A binder for 6-carboxy-5,6,7,8-tetrahydropterin synthase faces a site where nonpolar side chains lie among acidic and polar ones. Covering nonpolar surface is generally favorable, but polar groups that lose their water need new partners.

Target sequence: MIYITRKASFNAAHKLSRPDWTEAQNTEVYGKCANPNWHGHNYQLYVTVKGEINPETGFLVDLKWLKDITNTYVVDKIDHKNLNLDVDFMKGKLASTENLAIAIWEELVNLIAESGAQLHSIKIYETENNFVEYFGQ

Starting nanobody (VHH): QVQLQESGGGLVQAGGSLRLSCAASGSIFSKYNVTWYRQAPGKQREWVATMANYGGTRYASSVEGRFTLSRDNAKNTVYLQMNSLKPEDTAVYYCNLLIDVKRYWGQGTQVTVSS

Computed backbone of the complex, before any changes:
């Protein structure tokens, strides 16, 4: 079993807000993350895939292809955009890093399966000190 | 333009077998991975199996051991042999090509498994 990780970066704005709550209620629960003017993060995304080495090619997955699908289906749809307003696969979801990781998993899991590999995890740093990691459960 | 045509669907009793075909124009399957998806009524499209351009195969856990991919490069056709069919295998089956980052879909073929 071989594991390969692709790292990508993107910038996006977001806030944590329930549309059925008042601004005061959102501020009480989410604090600074509920700021009505949104705020930005420089996210670091790690896409980890796993599988067996293909004996004919000598590798698990084409790394250029992994880069291209990650950019096309995820990074290019988020980068320099607003998670609450501009990212279709985040619509109707609280724009937390946890939900972002789950949504990115759903965008990639079938594409990775089609390559003959298996999606292992999505890891996202919202800041340098903390990350969310999702394993598809 | 890439064109895909699925065939071989139908009505079958539980425990039975069907063979689906996905035919394409040109010599595409030696260059690109081909994937079978299925969609049951009211559900999202789900991955079933992939044949890599080099011939390797991978299956979803729900069908592994029951479904087998093969291909005939001379006919530019990929086959999905479906054995030990269950009512939960009832769906429209689609073949799909992923060329770079773009997907190409066929029109689908209906598989109905009666109890």
């Amino acid at each position: 079993m071989i594991y390969i990780t692709r790292k990508a970066s993107f910038n996006a704005a977001h806030k944590l807000s329930r549309p059925d709550w008042t601004e005061a209620q959102n501020t009480e629960v989410y604090g600074k993350c509920a700021n009505p003017n949104w705020h930005g993060h420089n996210y670091q995304l790690y896409v980890t895939v796993k599988g067996e080495i293909n004996p004919e090619t000598g590798f698990l997955v084409d790394l250029k292809w992994l880069k291209d699908i990650t950019n096309t289906y995820v990074v290019d749809k988020i980068d320099h955009k607003n998670l609450n307003l501009d990212v279709d696969f985040m619509k109707g979801k609280l724009a937390s890093t946890e939900n972002l990781a789950i949504a990115i998993w759903e965008e990639l899991v079938n594409l990775i399966a089609e390559s003959g590999a298996q999606l292992h995890s999505i890891k996202i740093y919202e800041t340098e000190n903390n990350f969310v990691e999702y394993f598809g459960q | 333009q890439v064109q895909l045509q699925e065939s071989g669907g139908g009505l079958v009793q539980a425990g039975g077998s069907l063979r689906l075909s996905c035919a394409a124009s040109g010599s595409i399957f030696s260059k690109y991975n081909v994937t079978w998806y299925r969609q049951a009524p009211g559900k999202q499209r789900e991955w079933v199996a992939t044949m890599a351009n080099y011939g390797g195969t991978r299956y979803a856990s729900s069908v592994e051991g029951r479904f087998t991919l093969s291909r005939d490069n001379a006919k530019n056709t990929v086959y999905l042999q479906m054995n030990s069919l269950k009512p939960e295998d009832t769906a429209v089956y689609y073949c799909n090509l992923l060329i770079d980052v773009k997907r190409y879909w066929g029109q689908g073929t209906q598989v109905t498994v009666s109890s």

Residues are numbered sequentially along each chain, not by an antibody scheme. All structures and binding effects here come from computation rather than measurement. The starting nanobody is the first working design, and it has no reliable predicted position on the target.

## Candidate 1: V34K and N53P

Binder V34 in CDR1 becomes lysine and N53 in CDR2 becomes proline, with no known contacts for either original residue. At first pass, the pair seems neutral for predicted binding. Placement remains uncertain despite the added charge and stiffer backbone, and neither mutation is kept.

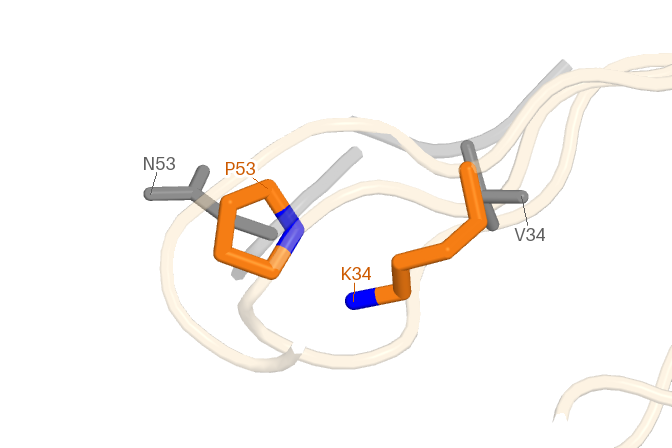
V34K and N53P, with old side chains gray and new ones orange; target residues, blue in close-ups, are too distant to appear. Throughout, dashed lines are the polar contacts of just the one model drawn; the text counts only contacts that most of the models share.

## Candidate 2: L98I and D100P

In the binder's CDR3, whose contacts are undefined, L98I moves a branch toward the backbone and D100P replaces an acid with proline. Predicted engagement fades, and both are dropped. Either could restrict the loop's shape, but no dependable pose supports that.

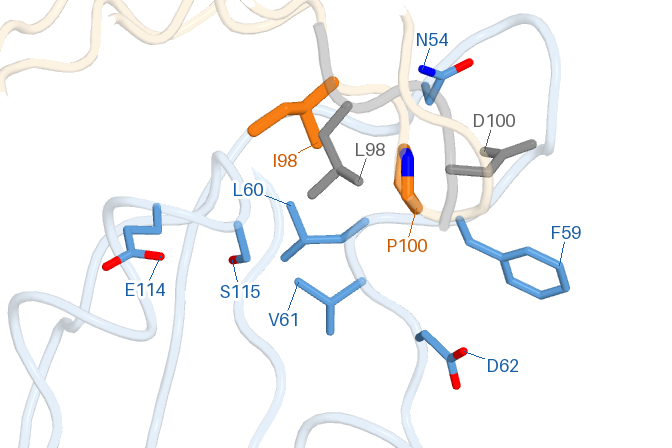
L98I and D100P, with the old binder overlaid on the new pose, near target F59, L60, V61 and D62.

## Candidate 3: R103I

Binder R103 in CDR3, which has no established partner, becomes a shorter, nonpolar isoleucine. With this mutation, modelled binding suffers, so arginine stays. Losing the positive charge may matter, though the pose is unresolved.

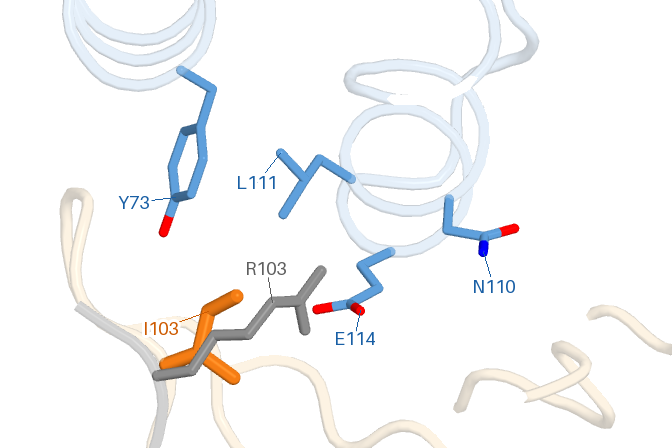
R103I beside target Y73, N110, L111 and E114.

## Candidate 4: R103Y

The same binder arginine becomes an aromatic tyrosine. Relative to the working design, predicted binding deteriorates, and tyrosine is rejected. Contacts remain uncertain, but a neutral ring apparently cannot replace arginine either.

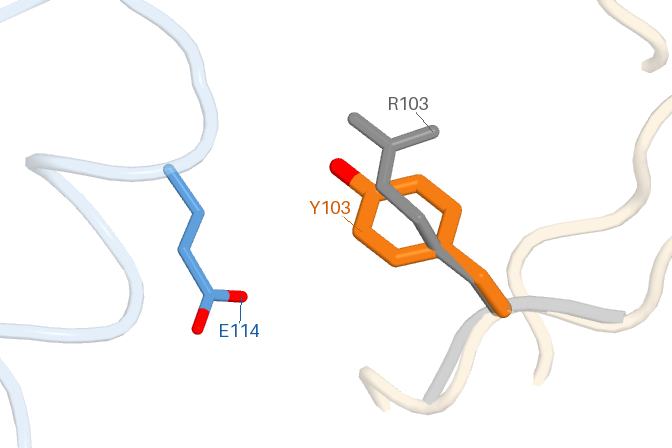
R103Y near target E114, with the old binder overlaid on the new pose.

## Candidate 5: K102E and R103K

At neighboring CDR3 positions with no assigned contacts, K102E reverses a binder charge and R103K preserves one. Against the working design, the prediction is roughly equivalent. No trustworthy pose emerges, and the pair is not adopted.

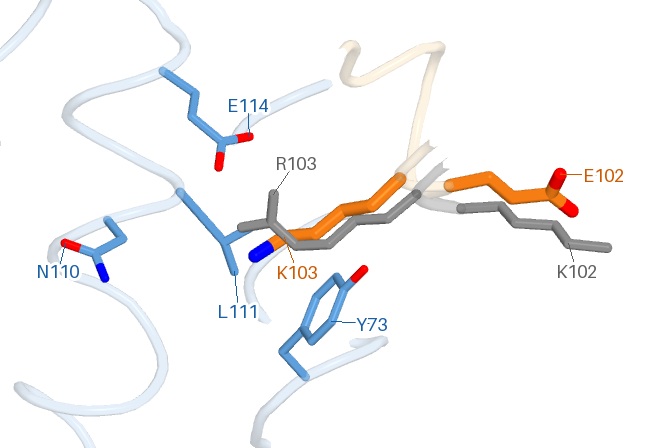
K102E and R103K with target Y73, N110, L111 and E114.

## Candidate 6: R103K

Alone, R103K swaps the binder's guanidinium group for an amine. The mutation seems binding-neutral in the model and is not kept here. Placement is still doubtful, but the contrast with isoleucine and tyrosine suggests a preference for a flexible, positive side chain.

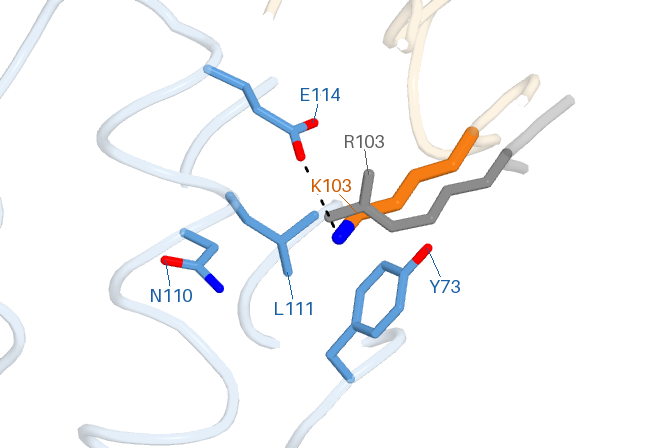
R103K beside target Y73, N110, L111 and E114.

## Candidate 7: R58H and V101A

R58H in CDR2 and V101A in CDR3 shorten binder side chains whose partners are undetermined. The variant's predicted engagement weakens, and it is set aside. Without reliable contacts, the loss cannot be traced to either mutation.

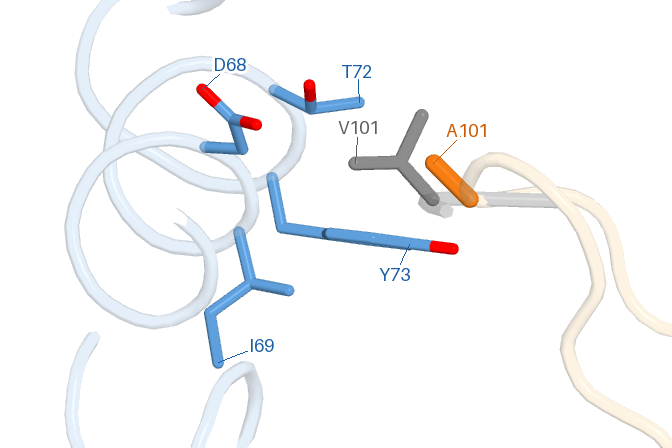
V101A with target D68, I69, T72 and Y73.

## Candidate 8: T35Y and Y54I

The binder gains a ring in CDR1 through T35Y and loses one in CDR2 through Y54I, both at positions without defined contacts. For this pair, computed binding suffers, and neither is retained. The pose is too uncertain to explain why.

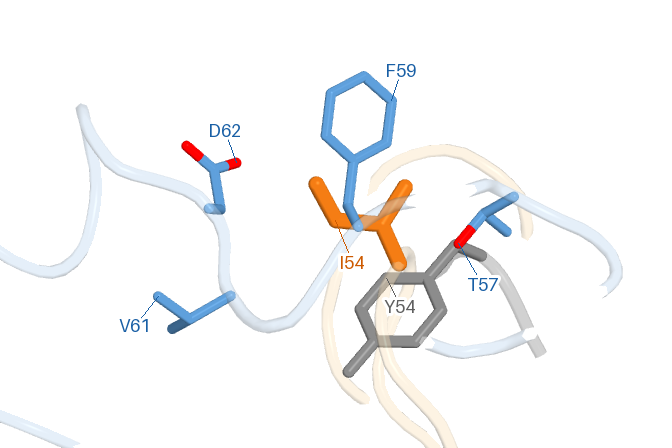
Y54I near target T57, F59, V61 and D62, with the old binder overlaid on the new pose.

## Candidate 9: Y54F and D100I

Y54F removes a CDR2 hydroxyl and D100I a CDR3 charge from the still unplaced binder. Relative to the working design, expected binding deteriorates, so both are discarded. Either polar group might be useful, but no firm contacts show how.

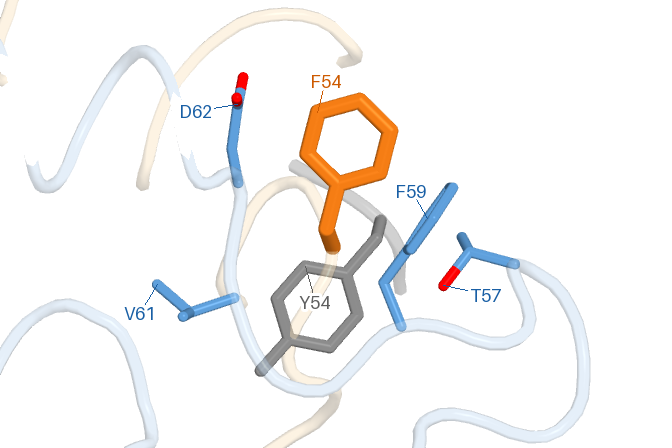
Y54F near target T57, F59, V61 and D62, with the old binder superimposed on the new pose.

## Candidate 10: Y54R and L98W

Binder Y54 becomes a charged arginine and L98 a bulky tryptophan, again with no known original partners. Set against the working design, the prediction is worse, and the pair is dropped. The effects of charge and bulk cannot be separated, and placement stays unresolved.

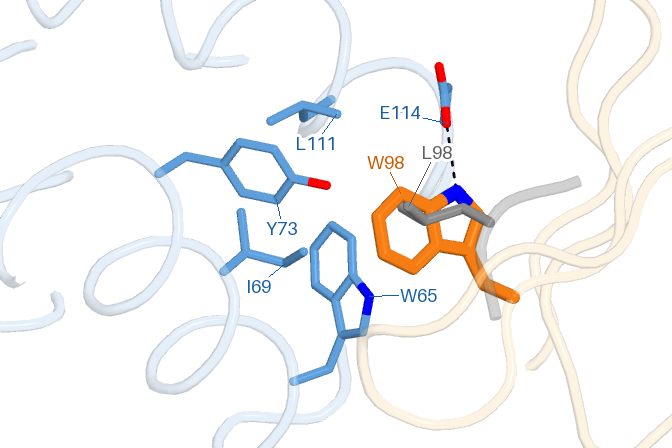
L98W among target W65, I69, Y73, L111 and E114.

## Candidate 11: Y54S

Binder Y54, its contacts still undefined, shrinks to serine. This seems to hurt predicted binding, so tyrosine stays. The single mutation suggests that the ring's size or reach matters, although no credible pose confirms it.

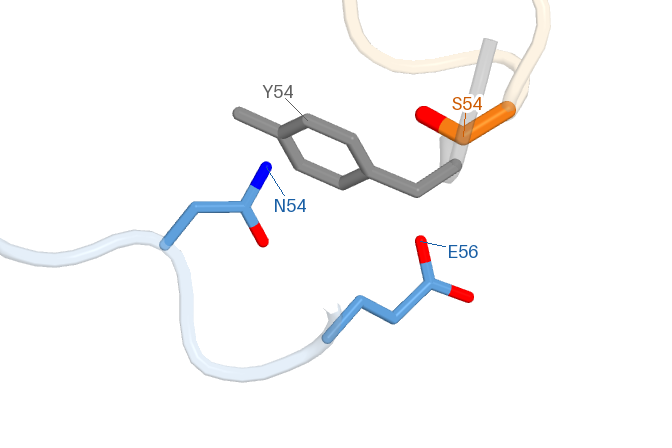
Binder Y54S near target N54 and E56.

## Candidate 12: A52L

Binder A52 in CDR2, also without defined contacts, grows to leucine. Predicted engagement intensifies greatly, and this becomes the working design.

The nanobody now has a well-defined pose, with L52 resting against target G116. Glycine leaves its backbone accessible, and leucine plausibly reaches a surface that alanine cannot. So small a contact may matter mainly by settling the surrounding loops into one arrangement.

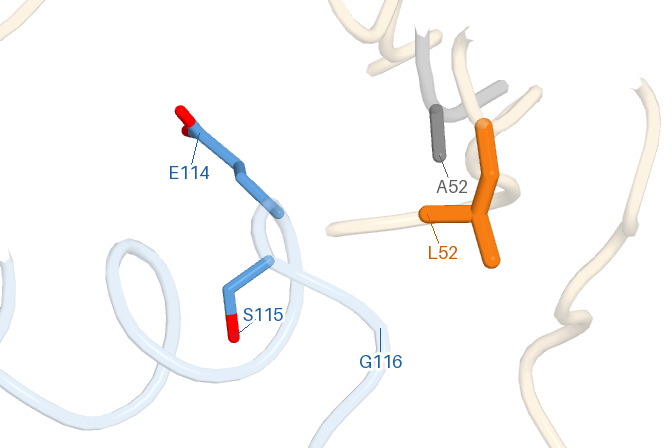
A52L beside target E114, S115 and G116.

## Candidate 13: V101L and R103F

V101L lengthens a CDR3 residue that lies against target D68, I69 and T72 and makes a backbone hydrogen bond to Y73. R103F replaces an arginine that contacts target L111 and forms a salt bridge with E114. With these mutations, modelled binding suffers severely, and neither is kept.

L101 retains valine's contacts, while F103 meets target Y73, L111 and E114 without the salt bridge. Binder Y37 and T50 gain hydrogen bonds to the backbones of target N110 and A113, respectively, and binder D100 loses its backbone bond to target W65. A cost from removing the charge would fit the earlier results at 103, but leucine may contribute.

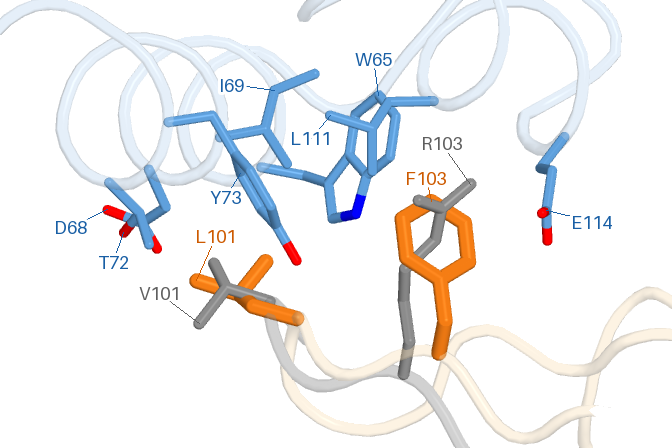
V101L and R103F with target W65, D68, I69, T72, Y73, L111 and E114.

## Candidate 14: T50V and N96H

T50V changes a CDR2 threonine that sits against target E114, and N96H a CDR3 asparagine that only grazes that glutamate. Relative to the working design, predicted binding improves, and both are carried forward.

V50 keeps the contact, while H96 presses against E114 and hydrogen-bonds to it. Histidine's longer reach may give the acid a better partner, though valine's share is unknown. The gain comes despite lost hydrogen bonds from binder R58 to the target G116 backbone and from the binder D100 backbone to target W65.

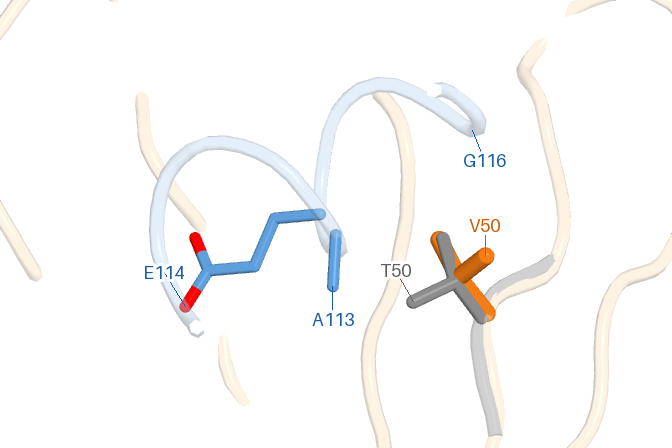
T50V beside target A113, E114 and G116.

## Candidate 15: G56A and R103K

G56A adds a methyl group at a CDR2 position with no persistent target contact. R103K replaces the arginine that touches target L111 and pairs with E114. Against the working design, the prediction is better, and both mutations are adopted.

A56 makes no lasting contact either, and K103 lies against target Y73, so the salt bridge appears dispensable here. Binder T35 gains a hydrogen bond to target E114, and binder D100 recovers its backbone bond to target W65. Alanine may steady CDR2, or lysine may let the interface readjust. R103K alone is neutral in the starting design, and neither mutation can take sole credit here.

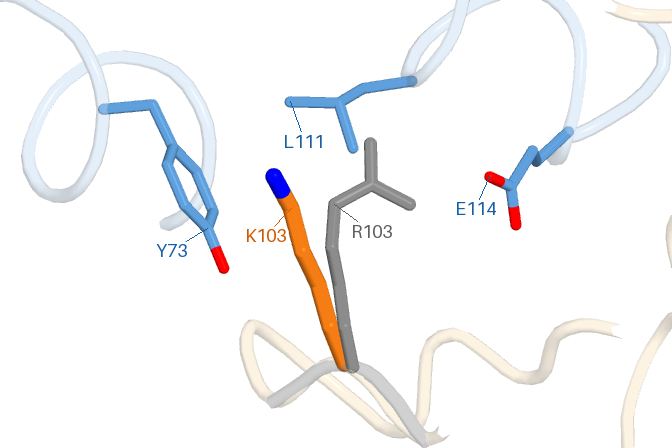
R103K with target Y73, L111 and E114.

## Candidate 16: Y54R and L98P

Y54R replaces the binder ring lying on target N54, P55 and E56, while L98P replaces the leucine nestled against target W65, I69 and L111. The pair seems to hurt predicted binding badly and is rejected.

The model no longer places the binder reliably. Proline could distort CDR3 and forfeit nonpolar packing, while arginine may cover the target loop less well than a ring.

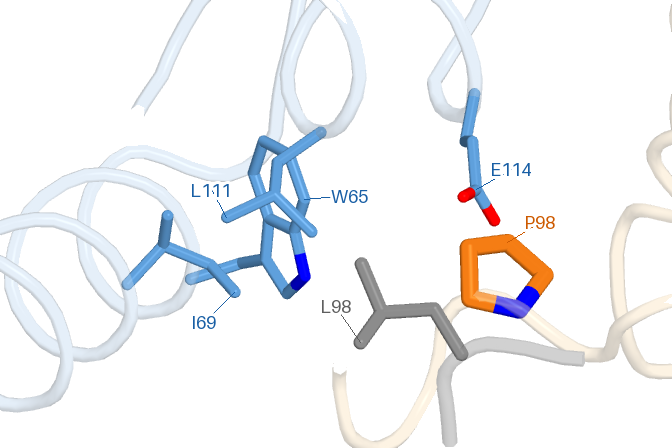
L98P near target W65, I69, L111 and E114, with the variant overlaid on the earlier design's pose.

## Candidate 17: L52V and V101T

L52V shortens the binder side chain touching target G116. V101T puts a hydroxyl into the binder's contact with target D68, I69 and T72. The variant's computed engagement fades, and the working design stands.

V52 only brushes target S115 and G116, and binder T35 loses its hydrogen bond to target E114. T101 preserves valine's contacts, including the backbone bond to target Y73. Insufficient reach at 52 would agree with leucine's advantage over alanine, but burying threonine's hydroxyl could also cost something.

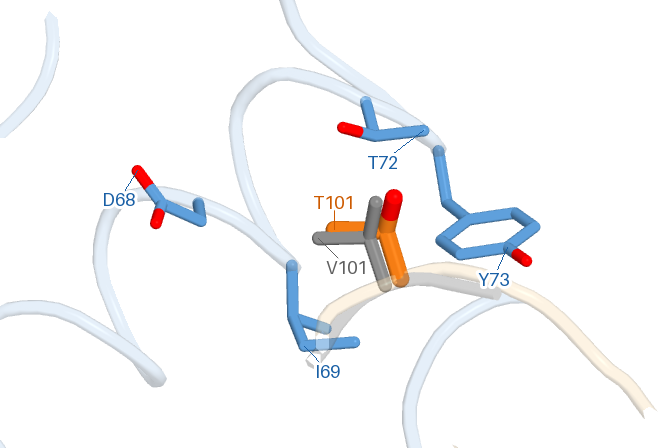
V101T with target D68, I69, T72 and Y73.

## Candidate 18: T35Y and Y54K

T35Y enlarges the binder residue that touches and hydrogen-bonds to target E114. Y54K replaces the binder ring covering target N54, P55 and E56. For this pair, predicted binding suffers greatly, and both are discarded.

The pose becomes indeterminate. Crowding around E114 and loss of ring packing are both plausible causes, and this candidate does not distinguish them.

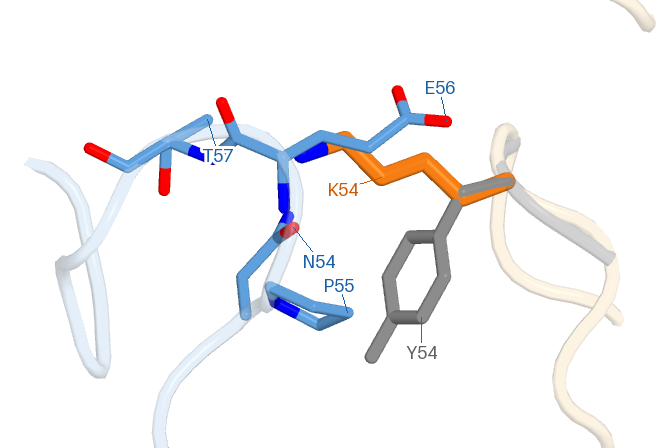
Binder Y54K near target N54, P55, E56 and T57, with the variant overlaid on the earlier design's pose.

## What the target asks of a binder

The best design overall is candidate 15, carrying T50V, A52L, G56A, N96H and R103K. Its interface is confidently modelled, and its predicted binding is far better than the starting nanobody's.

Final sequence: QVQLQESGGGLVQAGGSLRLSCAASGSIFSKYNVTWYRQAPGKQREWVAVMLNYGATRYASSVEGRFTLSRDNAKNTVYLQMNSLKPEDTAVYYCHLLIDVKKYWGQGTQVTVSS

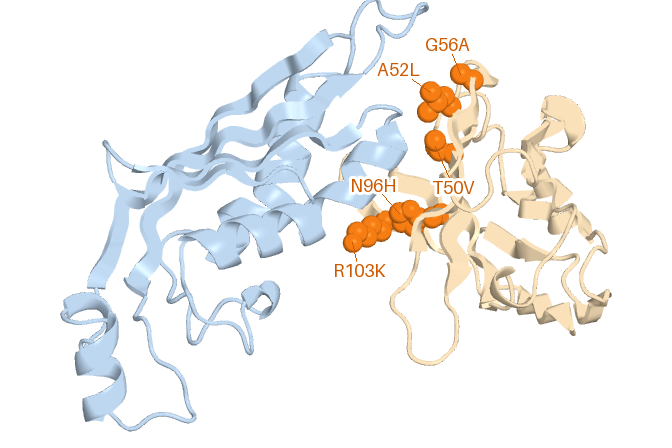
The final complex, with the target pale blue, the binder pale orange and side chains that differ from the start as orange spheres.

The predictions most clearly favor leucine's reach at binder position 52, against target G116. They also favor surrounding target E114 with hydrogen-bond partners: binder T35, H96 and framework Y37 bond to it, N33 bonds to its backbone, and V50 packs alongside. Nearby, binder W47 covers target A113, and binder R58 bonds to the target G116 backbone in the final model.

In CDR3, the favored residues are moderately sized and aliphatic at 98 and 101, with leucine against target W65, I69 and L111 and valine against D68, I69 and T72. Backbone hydrogen bonds from binder D100 and V101 support that packing. The models also prefer a flexible, positive residue at binder 103, and tyrosine at binder 54 over the target loop around P55.

The predictions argue directly against serine at binder 54 and isoleucine or tyrosine at 103. Proline in CDR3, a bulky ring at 35, valine at 52 and replacements for V101 also look unfavorable, though that evidence comes only from paired mutations.